# Shaping a minibinder against DNA polymerase III subunit chi

The target is subunit chi of DNA polymerase III, the enzyme that copies bacterial chromosomes. This version comes from Alphaproteobacteria, and the sequence may cover just one domain.

Target sequence: MKVRFYQLTSAPLGKVLPKLLEKIYEQRQRILVLCSNEETVQAFNEGLWTYRPTSFLPHGTSKEGDATNQPIWLSSKVEPLNGATVCVSIEPKKLEELSRFEVVVYLFESSRNAAFISLWQECQNKKIETVFWDQDVEGAWVEKVAAEVG

The binder is a 70-residue helical miniprotein.

Starting binder: MSEEEKERRRRLRKGLAKAARKKKKVLKEEIKKDVEEVADELIDKAMKHYGVNDPELKKELKKYLLKEWS

Computed backbone of the complex, before any changes:
């Protein structure tokens, strides 16, 4: 299991998530996007079609069904019905609930980072392969060393 | 044409139609020109995803998208 943390300081979640999903999708990995509730699931369900006119990120939820044919599955439950090996969680789900995934990505805003920092500390204590990315004032990703996370 | 190829084309048509419906409102509100370029790029990405390579089918699908978005 590898865990990656993406702390959003300058760019909104709604702009970052689709770009992150594009990158993982282009690597031919199947994704579960884990949200806190059904309202958020359906908001991203729509937003992944509309964030850019030329984008094509096929995805689905329990509303659409047909999970086995979806490279991206959105849910409020840890149910990778599409065979996802990558979990992108915008919810601070506990690591033990996500242990089945090869890669776990936590994506969160700095304004609500407390639970995600605790998850990062747990990863360090368990010696899980972990990377922590933060944004500079211009929105560029900067890797943080352990002394800098906080 | 093989049954596998027929299934890929069926999925392409269905997937592209869904994408077009979901994008229609945004295109009316945000994009005023280059609709043909948007259609071309969207079809290319969908064809890549479903494993279809057919220039005549692309022409057909482009006509469909431009009509759907008119």
């Amino acid at each position: 299991m590898k865990v990656r943390f993406y702390q959003l300081t300058s760019a909104p979640l709604g702009k970052v998530l689709p770009k992150l999903l594009e990158k993982i999708y282009e690597q031919r990995q199947r994704i579960l996007v884990l949200c806190s509730n059904e309202e958020t699931v359906q908001a991203f369900n729509e937003g992944l079609w509309t964030y850019r006119p030329t984008s094509f990120l096929p995805h689905g939820t329990s509303k659409e069904g047909d999970a086995t044919n979806q490279p991206i599955w959105l849910s409020s439950k840890v149910e990778p019905l599409n065979g996802a090996t990558v979990c992108v969680s915008i919810e601070p789900k506990k690591l033990e609930e996500l242990s089945r995934f090869e890669v776990v990505v936590y994506l969160f805003e700095s304004s609500r980072n407390a639970a995600f920092i605790s998850l990062w500390q747990e990863c360090q204590n368990k010696k899980i392969e972990t990377v922590f990315w933060d944004q500079d004032v211009e929105g560029a990703w900067v890797e943080k060393v352990a002394a800098e996370v906080g | 044409m093989s049954e596998e190829e027929k299934e890929r084309r069926r999925r392409l048509r269905k997937g592209l139609a869904k994408a077009a419906r979901k994008k229609k409102k945004v295109l009316k509100e945000e994009i005023k020109k280059d609709v043909e370029e948007v259609a071309d790029e969207l079809i290319d990405k969908a064809m890549k995803h479903y494993g279809v390579n057919d220039p005549e089918l692309k022409k057909e699908l482009k006509k469909y998208l431009l009509k759907e978005w008119s």

The site on the target combines helical residues, including Y25, E46, W49 and T50, with a loop running from R52 to P58 and further loop residues between E64 and P71. All structures and binding effects here are computed, and confirming them would take experiments.

Each design is compared with the parent sequence, meaning the best one so far. Mutations are always in the binder.

## 1. G15W, K22Y and Y50F

What happens when G15W, K22Y and Y50F are made together?

Result: Predicted affinity is lower. In the parent, binder G15 grazes target F56 and Y50 rests against it, while K22 lies along target W49 and forms a salt bridge with E46. The mutations add bulk and remove a charge and a hydroxyl, but no reliable pose emerges to show which matters.

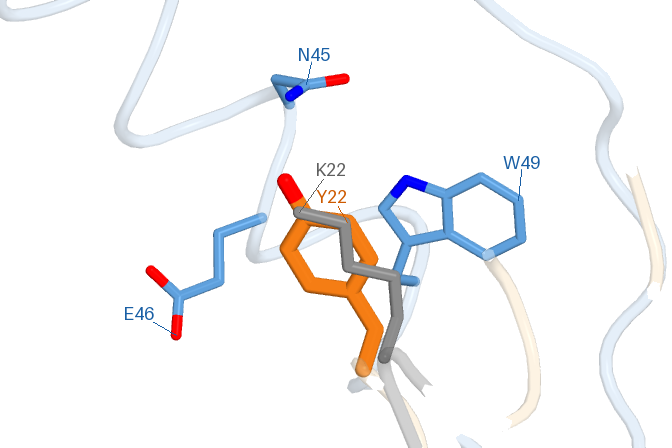
K22Y near target N45, E46 and W49, with the old side chain in gray, the new one in orange and target residues in blue. The close-ups each come from a single predicted structure, whose polar contacts are dashed; the discussion ignores those that don't recur across predictions.

## 2. Y50W

How does Y50W fare alone?

Result: It lowers predicted affinity. The binder's tyrosine, on helix 2, sits against target F56, and the tryptophan version cannot be placed with confidence. The larger double ring may not fit the same space.

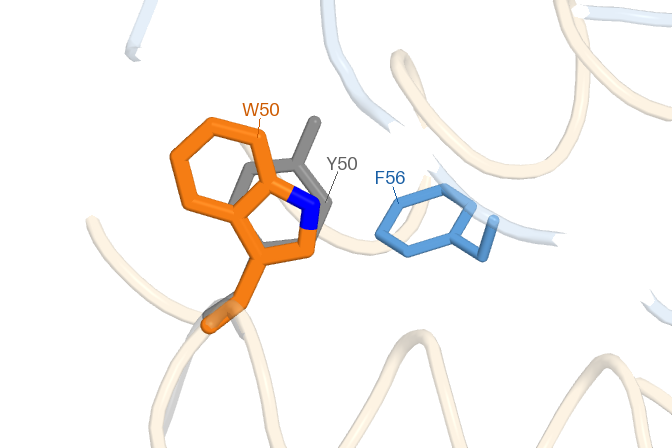
Y50W beside target F56.

## 3. E41Y and A46M

What do E41Y and A46M do to helix 2?

Result: The pair has lower predicted affinity. Binder E41 hydrogen-bonds to target T54, and A46 lies against target F56. Both replacements are larger, so crowding of the loop is plausible, though the new pose is too uncertain to tell.

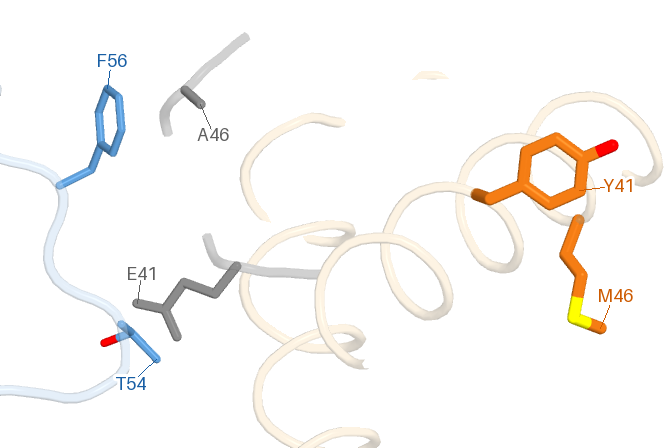
E41Y and A46M, laid onto the parent's pose, with target T54 and F56.

## 4. K18W, K23E and K45E

What follows from exchanging lysines through K18W, K23E and K45E?

Result: Predicted affinity falls. Binder K18 leans on target W49, and K45 hydrogen-bonds to the target's T54 backbone. K23 bonds to the backbone of target W49, R52, P53 and S55. Glutamate cannot donate hydrogen bonds to backbone carbonyls as lysine can, a possible reason this design lacks a dependable pose.

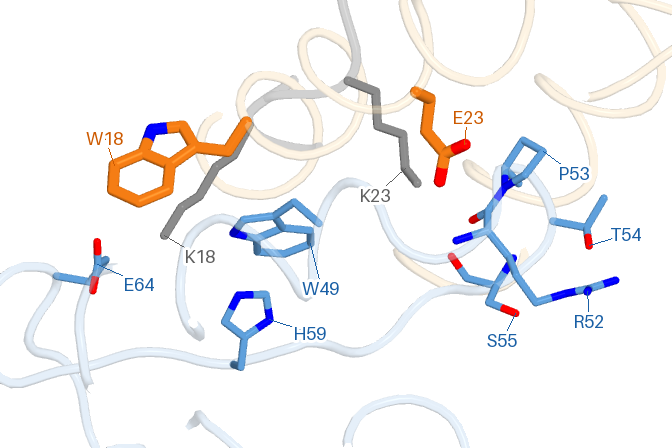
K23E and K18W with target W49, the R52–S55 stretch, H59 and E64.

## 5. K23S, L42F and A46L

How do K23S, L42F and A46L work in combination?

Result: Predicted affinity is lower, and the binding pose is unresolved. Serine is probably too short to reach the target backbone that binder K23 holds. The other mutations enlarge residues already touching target F56, so either lost bonds or crowding could be responsible.

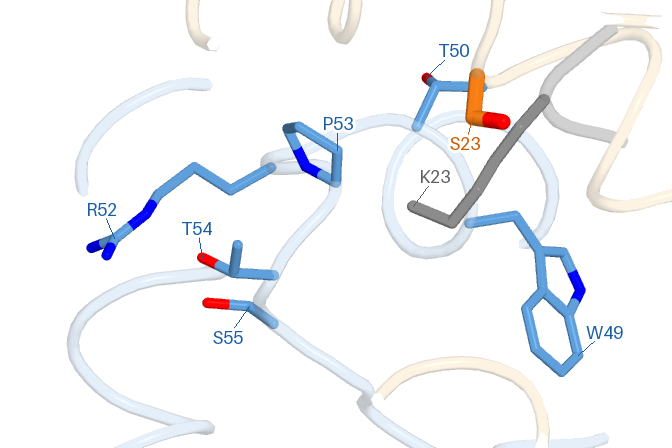
K23S with target W49, T50 and R52–S55.

## 6. R11N, K18N and E41W

What is the effect of R11N, K18N and E41W?

Result: This design also trails the parent in predicted affinity. Originally, binder R11 hydrogen-bonds to target N69, K18 meets W49 and E41 bonds to T54. The asparagines have less reach and tryptophan lacks the carboxylate, but without a trustworthy pose these remain possible causes only.

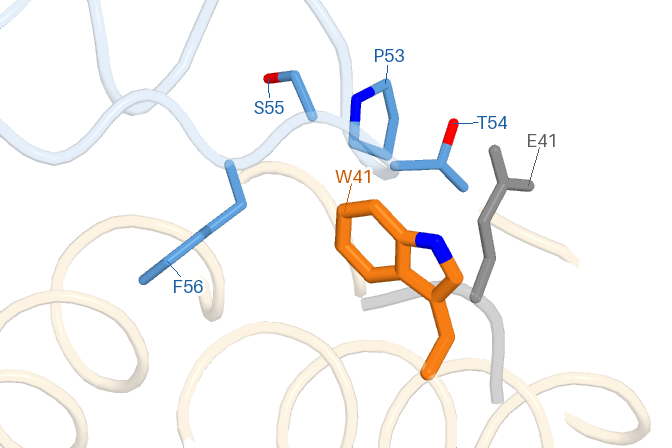
E41W beside target P53–F56.

## 7. L27N and K45N

What comes of L27N on helix 1 with K45N on helix 2?

Result: Predicted affinity is much higher. Binder N27 keeps the leucine's contact with target P53. N45 keeps the hydrogen bond to the target's T54 backbone but gives up the lysine's packing against T54 and F56. Elsewhere, binder K23 gains contact with target W49, and L42 with T54.

Compact polar side chains may let the helices settle better around the loop, although neither mutation can be credited alone. Both carry forward into the new parent sequence.

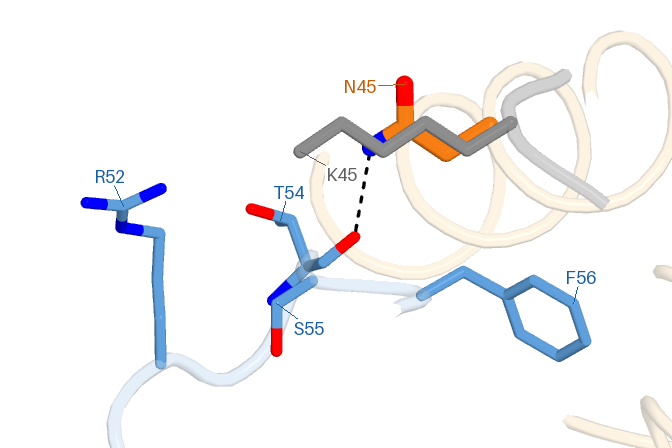
K45N with target R52, T54, S55 and F56.

## 8. L16P

What does L16P do in helix 1?

Result: Predicted affinity drops sharply. Binder L16 only brushes target F56, yet with proline there is no convincing pose. Proline lacks the backbone NH that helical hydrogen bonding needs, so it probably distorts the helix.

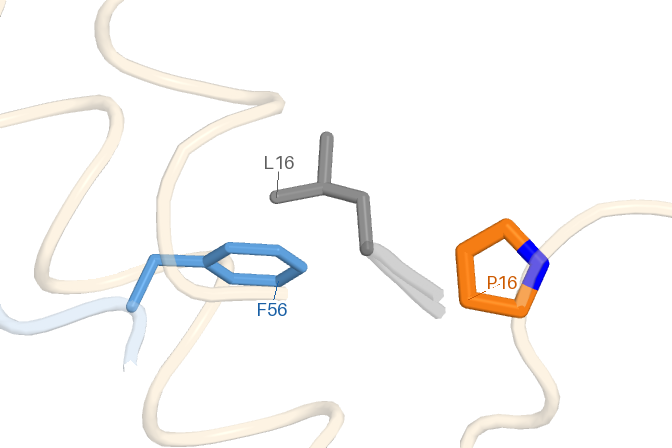
L16P, laid onto the parent's pose, near target F56.

## 9. L16F and H49I

How does the binder respond to L16F and H49I?

Result: Its predicted affinity is lower. Binder F16 makes as little contact with target F56 as leucine does. Binder H49 hydrogen-bonds to target Y25 and nestles among Y25, F56, P58 and P71. Isoleucine loses P71 and bonds to Y25 through its backbone, having no polar side chain. That may explain the decline, but L16F could contribute.

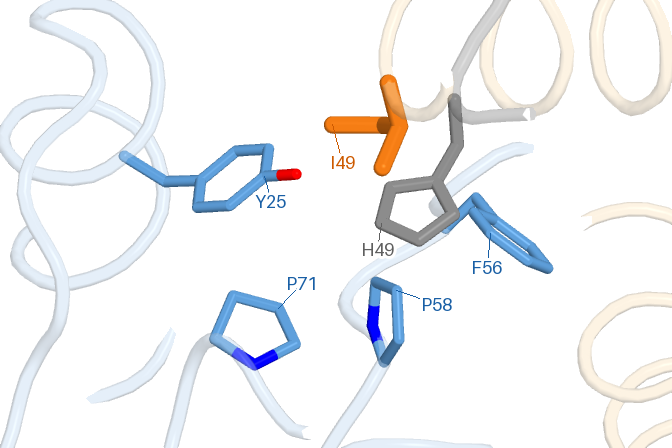
H49I among target Y25, F56, P58 and P71.

## 10. V38I

What difference does the extra carbon of V38I make?

Result: Predicted affinity is much lower. Valine and isoleucine both sit against target P53 and T54, so the contacts do not explain the loss. The fit on this part of helix 2 may be sensitive to exact shape.

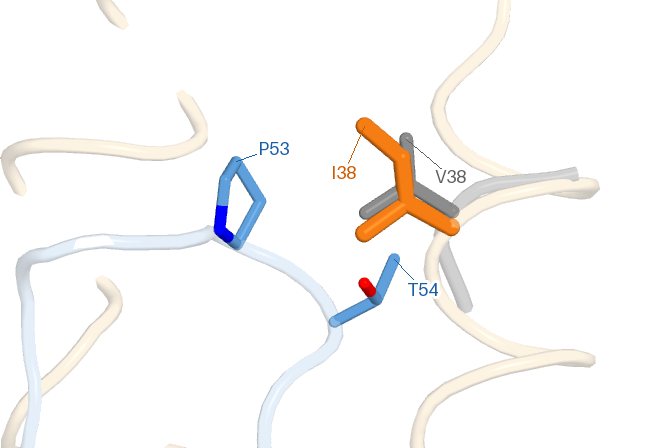
V38I against target P53 and T54.

## 11. G15A, K23I and N45K

What about G15A and K23I, with N45K restoring a lysine?

Result: Predicted affinity falls steeply, and no firm pose is found. Isoleucine cannot supply binder K23's hydrogen bonds to the target backbone, a likely cost. However, the design also adds a methyl near target F56 and replaces the asparagine bonded to target T54, so the cause is not isolated.

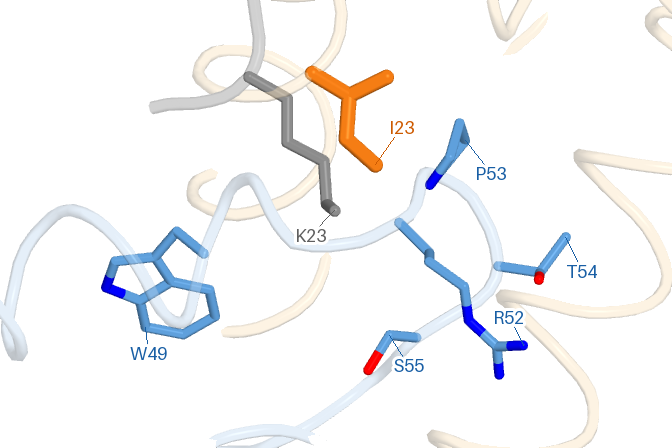
K23I with target W49 and R52–S55.

## 12. V38A and A46Y

What happens when V38A shrinks one side chain and A46Y enlarges another?

Result: The combination has much lower predicted affinity. Alanine would cover less of target P53 and T54 than binder V38 does, while tyrosine needs far more room beside target F56. Either could account for the uncertain pose.

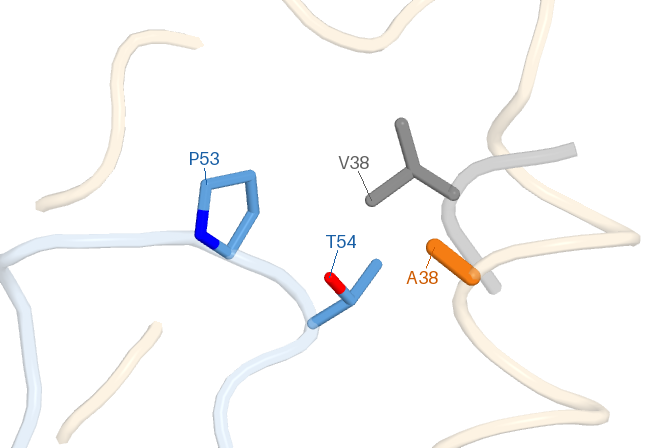
V38A near target P53 and T54.

## 13. R8K, A17S and K22L

How do R8K, A17S and K22L change helix 1?

Result: Predicted affinity rises greatly. Binder positions 8 and 17 make no lasting target contact before or after. L22 gives up the lysine's salt bridge with target E46 but stays against W49, whose broad ring suits a nonpolar neighbor.

Relative to the parent, binder R11 gains a hydrogen bond to target N69, K18 a salt bridge with E64, and N27 a hydrogen bond to the T50 backbone, while K23 stops packing against W49. K22L is a plausible driver, but it is not tested alone. All three mutations join the parent sequence.

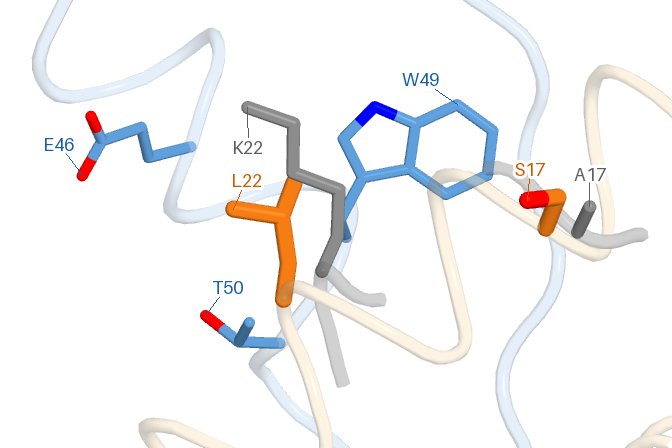
K22L and A17S with target E46, W49 and T50.

## 14. E30L

What is the effect of trading charge for a hydrophobic group with E30L?

Result: Predicted affinity is far lower. Binder E30 rests against target P53, which leucine hardly reaches, and binder K18 loses its contact with target W49. That distant change suggests helix 1 shifts. A greasier residue does not guarantee better packing.

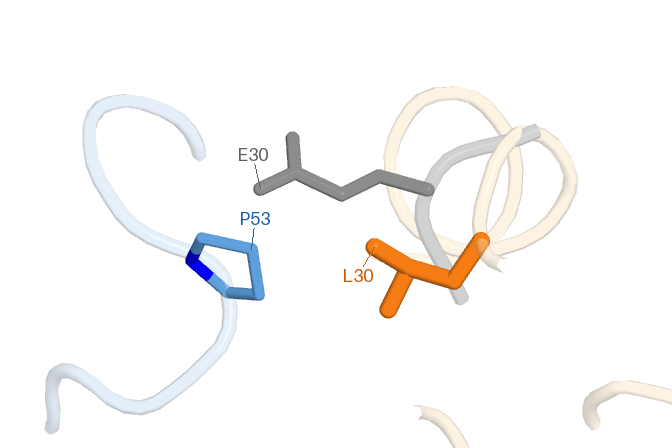
E30L near target P53.

## 15. A46K

How does A46K affect the design?

Result: It brings a large drop in predicted affinity. Binder A46 fits against target F56, whereas the lysine version has no well-defined pose. Methionine, leucine and tyrosine also appear here in losing designs, alongside other mutations. The pattern suggests room for only a small side chain.

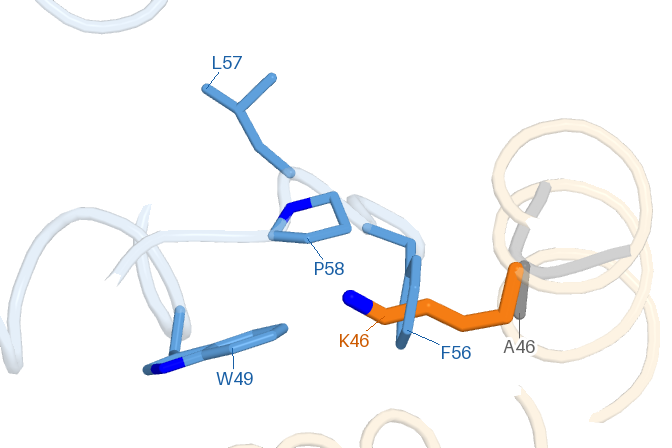
A46K, laid onto the parent's pose, with target W49, F56, L57 and P58.

## 16. L16W

What does the larger ring of L16W bring?

Result: Predicted affinity is much lower. Tryptophan does press against target F56, which leucine only skims. Binder K18, K23 and K25 also gain contacts with target E64, W49 and E46, respectively. But K18 loses target W49, and N27 loses both P53 and its bond to the T50 backbone. The ring seems to gain its contact by unseating the helix elsewhere.

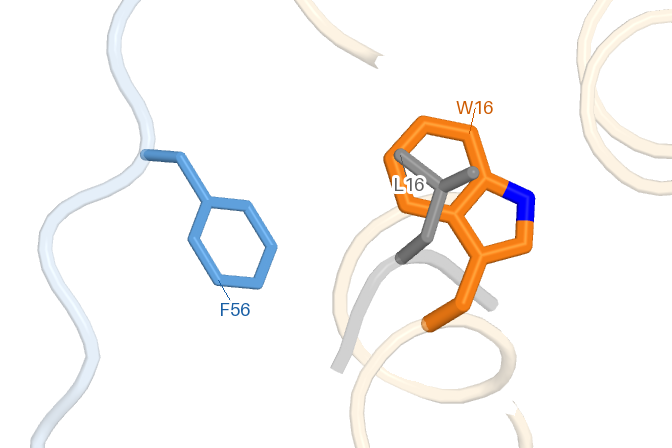
L16W beside target F56.

## 17. G15N

What changes when G15N adds a side chain to helix 1?

Result: Predicted affinity is higher, making this the parent sequence. Glycine scarcely meets target W49 and F56, while asparagine lies against both. Binder L16 also gains contact with F56, though A19 loses it.

Asparagine appears to fill a gap beside the two rings. The earlier alanine and tryptophan here came with other mutations, so those losses say little about this position alone.

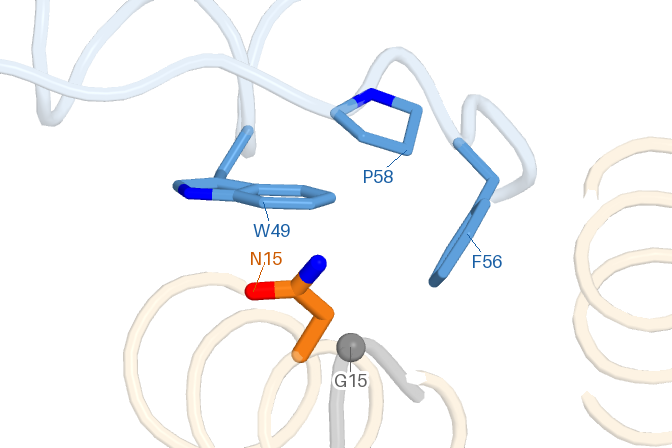
G15N with target W49, F56 and P58.

## 18. A19L

How does A19L fare one helical turn along?

Result: Predicted affinity declines sharply. Leucine keeps the alanine's contact with target W49 and adds F56, but binder L16 loses F56 and K18 loses W49. The larger side chain probably props its neighbors away from the rings.

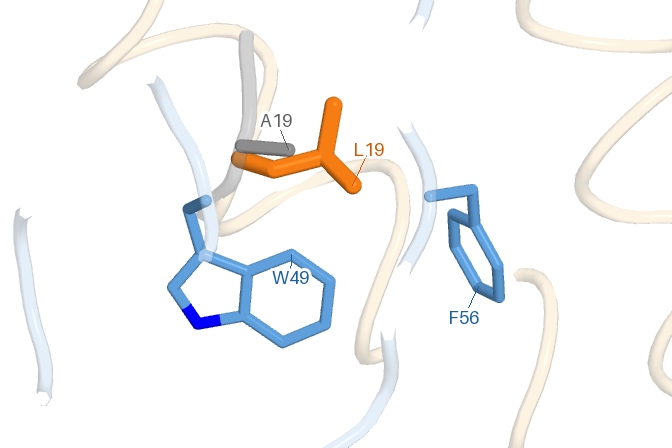
A19L with target W49 and F56.

## What the target wants

Design 17 is the best overall, with a confidently modelled interface and much higher predicted affinity than the start. It carries R8K, G15N, A17S, K22L, L27N and K45N.

Final binder: MSEEEKEKRRRLRKNLSKAARLKKKVNKEEIKKDVEEVADELIDNAMKHYGVNDPELKKELKKYLLKEWS

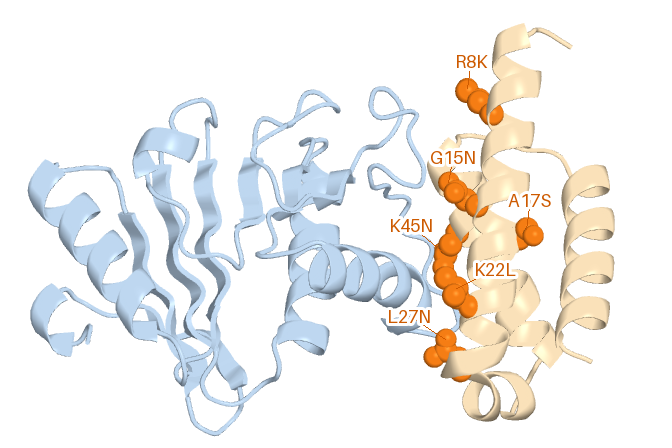
The final complex, with the target in pale blue, the binder in pale orange and side chains that differ from the start as orange spheres.

The predictions favor close, modestly sized packing around the target's aromatic rings. Binder N15, K18, A19 and L22 cover target W49, while N15, L16, L42, A46 and Y50 surround F56. Positions 19 and 46 appear to need a small residue such as alanine.

Along the target's P53–T54 stretch, they favor valine at binder position 38 and glutamate at 30, with polar side chains supplying hydrogen bonds. Binder K23 holds the loop backbone, N27 bonds to the target's T50 backbone, and E41 and N45 engage T54. Every design replacing K23 loses ground, though none changes it alone. At the edges, the best model has binder H49 bonded to target Y25, R11 paired with D66 and N69, and K18 paired with E64.

The changes to avoid, on these predictions, are proline in helix 1, tryptophan at binder position 16 or 50, leucine at 19 or 30, isoleucine at 38 and lysine at 46. Extra bulk appears to help where it fills a gap without displacing the contacts around it.